# Side-chain swaps in a minibinder against a bacterial DUF2283 domain-containing protein

The starting design is a helical minibinder of 92 residues that rests mainly its second and fourth helices against the target, a bacterial DUF2283 domain-containing protein. All structures and binding effects described here are computed predictions, and none is a measurement.

Target sequence: MRVRVDQQADAIYLDLTGEKIESSEEVADGTILDYDRKSNMVGIEILDASKKTGEINTLQQMSLDVATFS

Starting binder sequence: HLSYEAARALLSQIMTEEAYQDIRRIVKAILRKQGRPLSDELWERMVALGAEKLQRVMEEYPGWSKMNYFAAFLAIMLEIALNIEEYRDELQ

The middle of the interface is hydrophobic. On the binder's fourth helix, Met67, Phe70 and Ala71 gather around target Ile12, Leu74 meets target Leu14 and Ile46, and Leu78 meets target Met1 and Ile44. On the second helix, binder Ile26 lies against target Thr31, Leu33 and Ile44, and binder Ile30 against target Met41.

Polar contacts flank this patch. Binder Thr16 and Asp22 hold target Lys52 by hydrogen bonds to its backbone and a salt bridge, respectively, while binder Lys33 reaches the backbone of target Ser39. Each variant is made from, and compared with, the best design so far, called the template.

## Lysine 33 to glutamine

The calculation is indifferent to this swap on the second helix. Glutamine makes the same hydrogen bond to the backbone of target Ser39 that lysine does, and elsewhere binder Ala71 picks up target Met62. A neutral amide can apparently stand in for the charged amine as a donor. The template keeps Lys33.

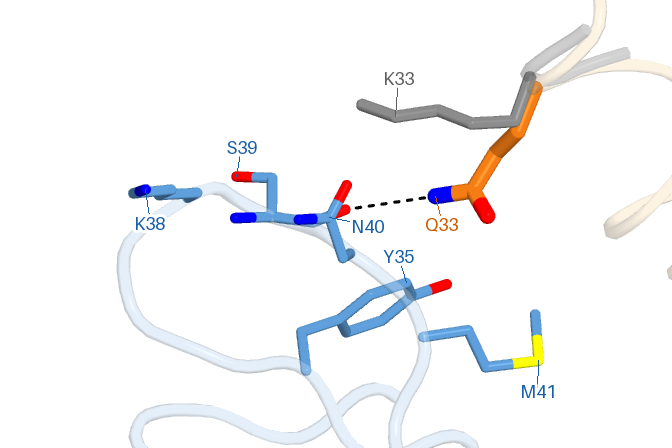
Lysine 33 to glutamine, with the old side chain in gray, the new one in orange, and target residues including Tyr35, Ser39 and Met41 in blue. Here and below, any dashes link polar atoms that lie close in one sampled model; the description keeps to bonds found in a majority of the models.

## Isoleucine 14 to valine

Shortening this first-helix residue is computed to be neutral. Both isoleucine and valine only graze target Thr53, so the missing carbon probably has little to do at the interface. Ile14 stays.

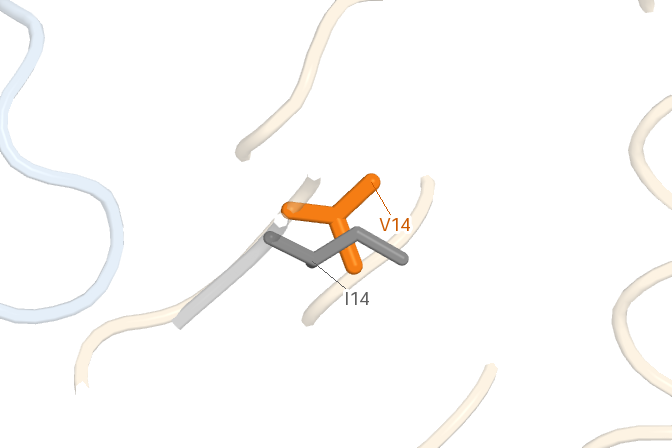
Isoleucine 14 to valine, with no target residue near enough to be drawn.

## Isoleucine 30 to leucine

This variant comes out level with the template in the calculation. From the second helix, leucine leans on target Met41 as isoleucine does, which suggests that the contact tolerates either branching pattern. A backbone hydrogen bond appears between binder Lys66 and target Glu55 without evident benefit, and the swap is set aside.

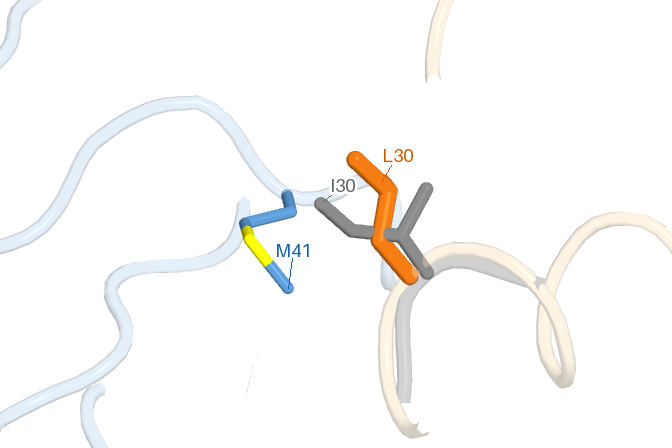
Isoleucine 30 to leucine, beside target Met41.

## Glutamate 79 to methionine

Methionine at this fourth-helix position is neither favored nor disfavored by the calculation. Old and new side chains both rest on target Val66. A nonpolar residue might seem the better partner for valine, but it finds no additional contact, and Glu79 remains.

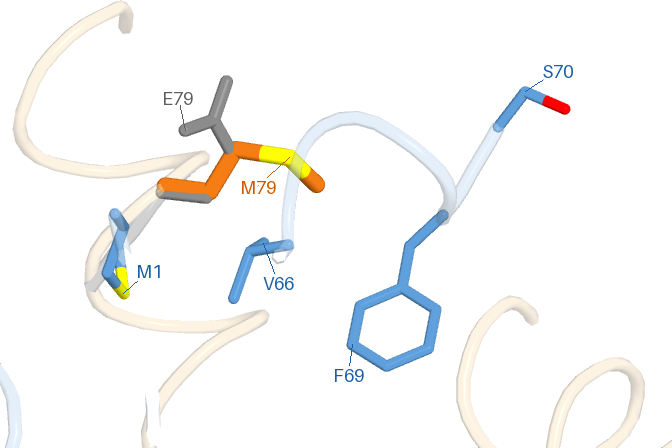
Glutamate 79 to methionine, with target Met1, Val66, Phe69 and Ser70.

## Leucine 74 to valine

Predicted binding is essentially unchanged by this swap in the middle of the fourth helix. Valine, though smaller, still reaches the target's strand residues Leu14 and Ile46. Binder Phe70 gains contact with target Ile46, perhaps making up for the lost bulk, and binder Lys33 trades its hydrogen bond to target Ser39 for contact with target Tyr35. The template retains Leu74.

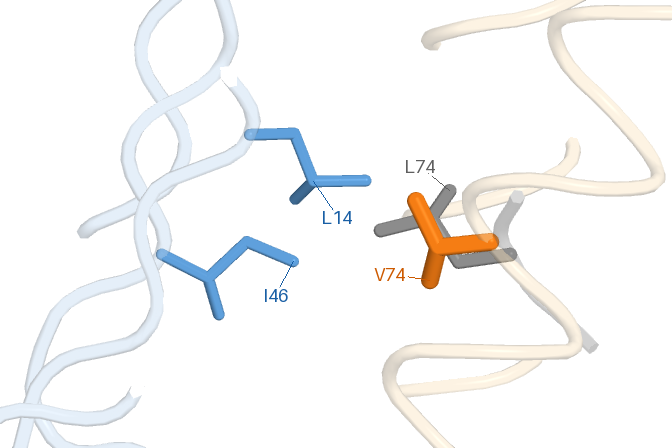
Leucine 74 to valine, facing target Leu14 and Ile46.

## Glutamate 79 to aspartate

The shorter acid is computed to make no real difference. It keeps the contact with target Val66. Elsewhere, binder Thr16 settles against target Lys52, and binder Lys66 and Met67 gain backbone hydrogen bonds to target Glu55. With glutamate, methionine and aspartate all about equal, position 79 seems to care little about length or charge, and it is left alone.

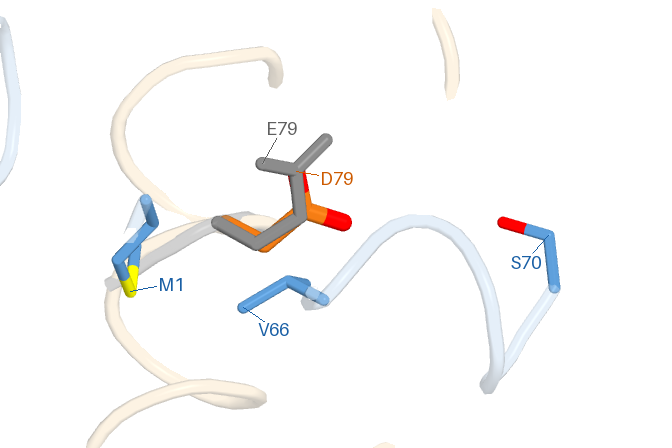
Glutamate 79 to aspartate, with target Met1, Val66 and Ser70.

## Alanine 75 to valine

Enlarging this fourth-helix residue has a neutral computed effect. Alanine only brushes target Met1, Val3, Leu14 and Val66, whereas valine sits firmly against target Met1, Val3 and Phe69. Hydrogen bonds also appear from binder Asp22 to target Thr31 and from binder Lys66 to target Glu55. These added contacts do not explain the flat result. Ala75 stays.

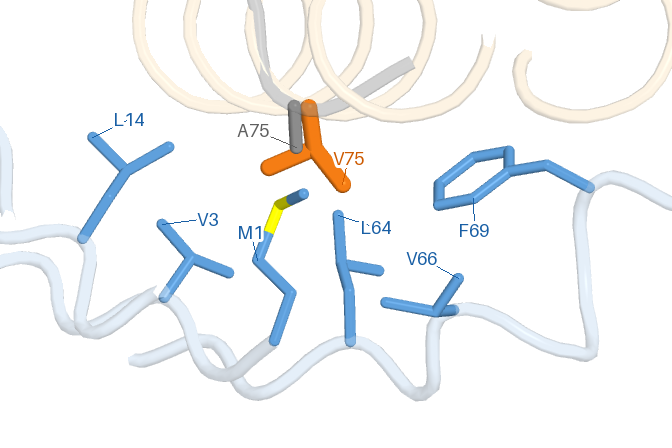
Alanine 75 to valine, among target residues including Met1, Val3, Leu14 and Phe69.

## Lysine 33 to leucine

The calculation rates this variant about equal to the template. Leucine's side chain cannot hydrogen-bond to the backbone of target Ser39 and lies against target Met41 instead. The nonpolar contact plausibly offsets the lost polar one. The starting design is still the template.

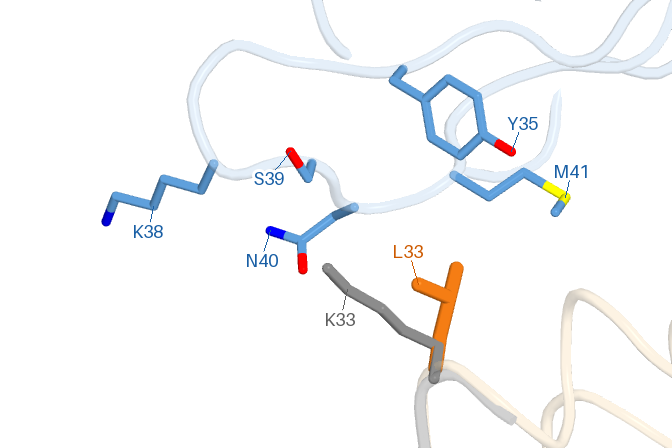
Lysine 33 to leucine, near target Tyr35 and the stretch from Lys38 to Met41.

## Alanine 19 to glycine

This second-helix swap is computed to be favorable. Alanine's methyl group presses on target Lys52, while glycine hardly reaches it. Binder Thr16 and Glu18 now both lie against that lysine, and Thr16 adds a hydrogen bond to the backbone of target Lys51. Further off, binder Lys66 loses contact with target Thr53, and binder Met67 with target Ser50.

Glycine usually costs a helix some stability. Here, removing the methyl may let the target's short helix nestle closer to the surrounding binder residues, outweighing that cost. Gly19 enters the template.

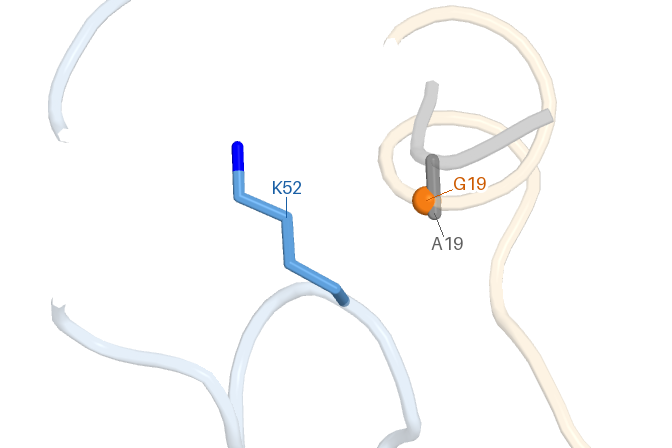
Alanine 19 to glycine, next to target Lys52.

## Leucine 78 to valine

Valine here is strongly favored by the calculation. From the fourth helix it keeps leucine's contacts with target Met1 and Ile44 and adds target Leu14, although binder Met67 loses a backbone hydrogen bond to target Glu55.

Valine carries its bulk close to the backbone, and a likely reading is that this compact shape fits the hydrophobic face of the target's strands better than the longer leucine. The same swap is neutral at position 74, so the benefit appears to be one of local fit. Val78 joins Gly19 in the template.

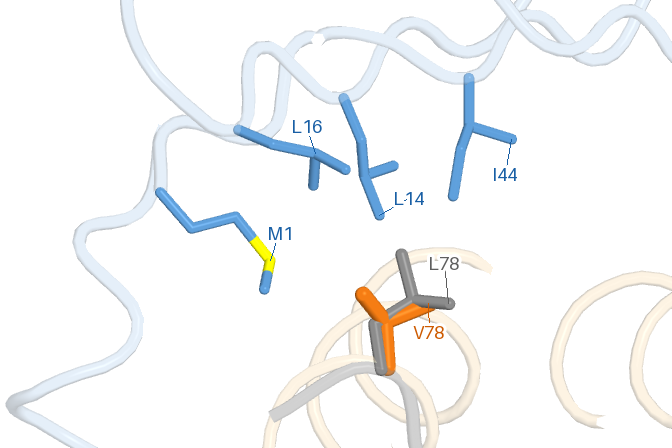
Leucine 78 to valine, with target Met1, Leu14, Leu16 and Ile44.

## Isoleucine 30 to glutamate

The swap is computed to be unfavorable. Isoleucine rests on target Met41, but glutamate scarcely meets it, and nearby binder Lys33 loses its hydrogen bond to target Ser39. Binder Val78 also shifts from target Leu14 to Leu16, while binder Thr16 gains target Thr53. Since leucine is tolerated at position 30, the probable need is for a nonpolar surface to cover the methionine, which a carboxylate supplies poorly. Ile30 is kept.

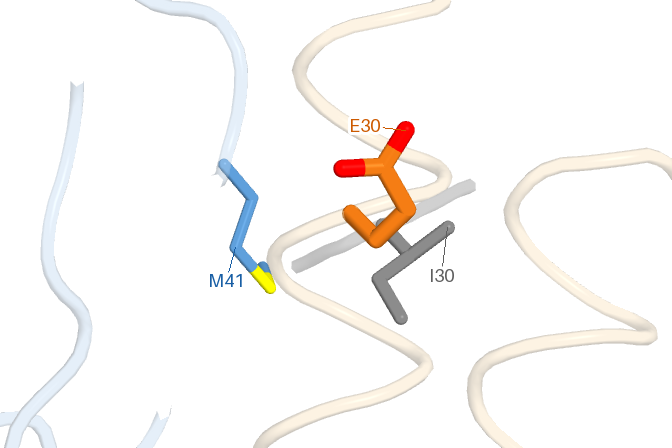
Isoleucine 30 to glutamate, beside target Met41.

## Lysine 33 to glutamine, with Gly19 and Val78

On the present template, glutamine is favored by the calculation. Lysine lies along target Tyr35 and hydrogen-bonds to the backbone of target Ser39. Glutamine gives up the tyrosine contact but bonds to the backbones of both Ser39 and Met41. Elsewhere, binder Met67 gains target Asp10 and Ala11, and binder Ile76 loses target Phe69.

An amide can both donate and accept hydrogen bonds, which suits the exposed backbone of a loop. On the starting design this swap bonds only to Ser39 and is neutral, so the intervening swaps may have seated the binder where Met41 is within reach. Gln33 is carried forward.

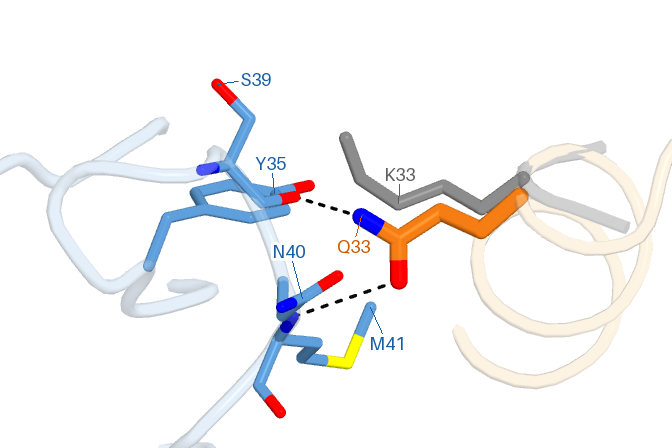
Lysine 33 to glutamine, with target Tyr35, Ser39, Asn40 and Met41.

## Alanine 75 to valine, with Gly19, Gln33 and Val78

The computed effect is again negligible. Valine turns alanine's glancing contact with target Val3 into a firm one, but binder Leu74 loses target Ile46 and binder Val78 loses target Ile44. Extra bulk here may simply redistribute packing along the helix. The template keeps Ala75.

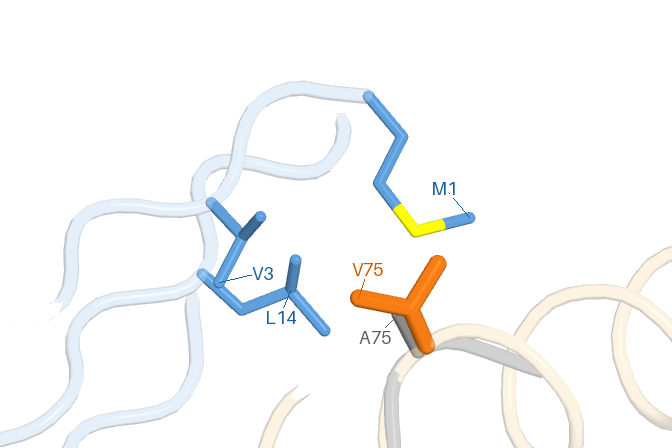
Alanine 75 to valine, facing target Met1, Val3 and Leu14.

## Arginine 25 to serine

Serine at this second-helix position is disfavored by the calculation. The long arginine side chain lies against target Ala28, whereas serine makes no lasting contact with the target. Binder Gln33 also loses its bond to target Met41, and binder Met67 lets go of target Asp10 and Ala11. Arginine's reach may help to steady the wider interface, and Arg25 is retained.

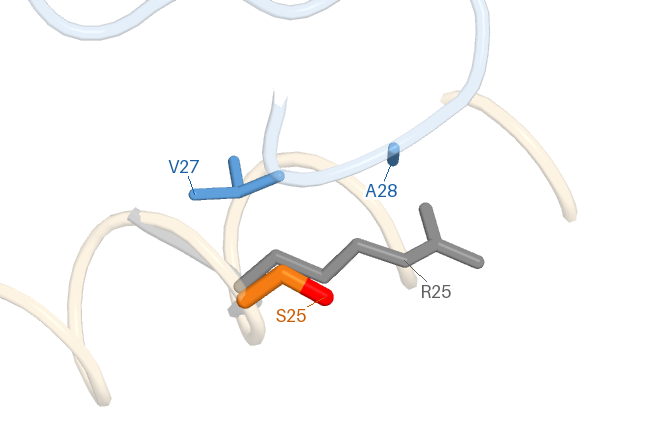
Arginine 25 to serine, near target Val27 and Ala28.

## Lysine 66 to leucine

The calculation shows no preference between these residues at the start of the fourth helix. Leucine still leans on target Glu55 but lacks the backbone hydrogen bond to it. Binder Ser65 gains a hydrogen bond to target Gln7, while binder Met67 loses target Asp10 and Ala11. Lysine's charge seems dispensable despite the neighboring acid, but with nothing gained, Lys66 stays.

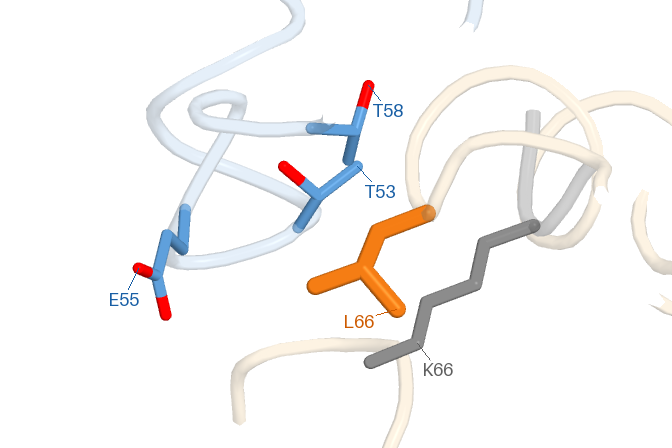
Lysine 66 to leucine, with target Thr53, Glu55 and Thr58.

## Serine 65 to asparagine

This swap in the loop before the fourth helix leaves predicted binding about where it is. Serine only skims target Gln7 and Glu55, and the longer asparagine forms a hydrogen bond to Gln7. At the rim of an interface, such a bond may be worth little more than the bonds to water it replaces. The swap is not adopted.

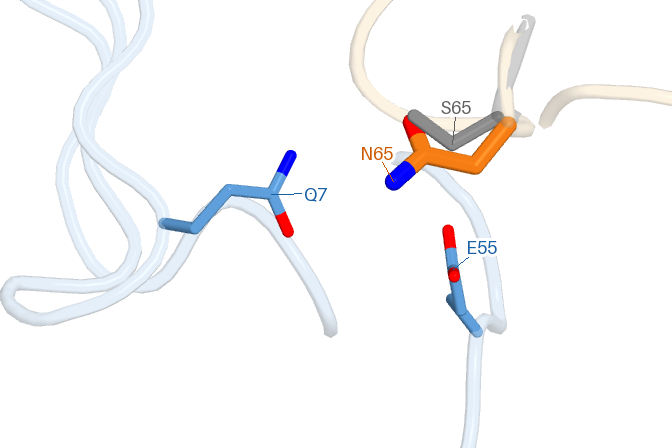
Serine 65 to asparagine, near target Gln7 and Glu55.

## Glutamine 33 to phenylalanine

Phenylalanine is computed to be strongly unfavorable. Its ring lies against target Tyr35 and Met41, but the hydrogen bonds to the backbones of target Ser39 and Met41 are gone, and binder Met67 loses target Asp10 and Ala11.

Leucine is tolerated in place of lysine on the starting design, so nonpolar character alone is an unlikely explanation. The penalty more plausibly reflects the loss of glutamine's hold on the loop, perhaps compounded by the bulk of a rigid ring. Gln33 remains.

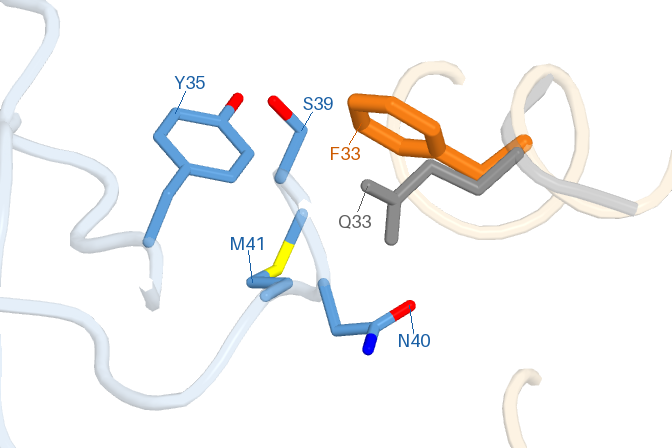
Glutamine 33 to phenylalanine, with target Tyr35, Ser39, Asn40 and Met41.

## The final template

The best design carries alanine 19 to glycine, lysine 33 to glutamine and leucine 78 to valine. The calculation strongly favors it over the start, and its interface is predicted with confidence.

Final binder sequence: HLSYEAARALLSQIMTEEGYQDIRRIVKAILRQQGRPLSDELWERMVALGAEKLQRVMEEYPGWSKMNYFAAFLAIMVEIALNIEEYRDELQ

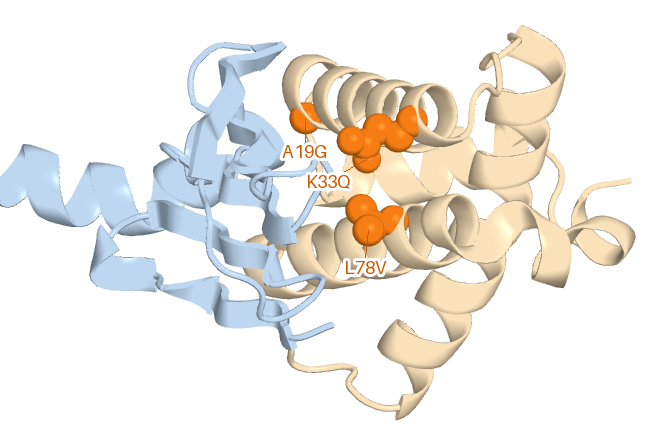
The whole final complex, with the target in pale blue, the binder in pale orange and the swapped positions 19, 33 and 78 as orange spheres.

## What this target wants from a binder

The predictions favor a hydrophobic center laid across the target's strands. Binder Met67, Phe70 and Ala71 cover target Ile12, while binder Ile26, Leu74 and Val78 cover the surface around target Leu14, Leu33, Ile44 and Ile46. Shape appears to matter more than bulk: compact valine is much preferred to leucine at 78, and enlarging Ala75 brings nothing.

Around target Lys52, the favored arrangement is glycine at binder position 19, with Thr16 bonding to the target backbone and Glu18 and Asp22 forming salt bridges. At the target's Ser39 to Met41 loop, it is an aliphatic residue at binder position 30 and, once Gly19 and Val78 are present, glutamine at 33. Binder position 25 does better with arginine, which reaches target Ala28.

The predictions argue against glutamate at 30, serine at 25 and especially phenylalanine at 33. They are indifferent to the swaps tried at 14, 65, 66, 74 and 79, and an added contact alone is no assurance of better predicted binding.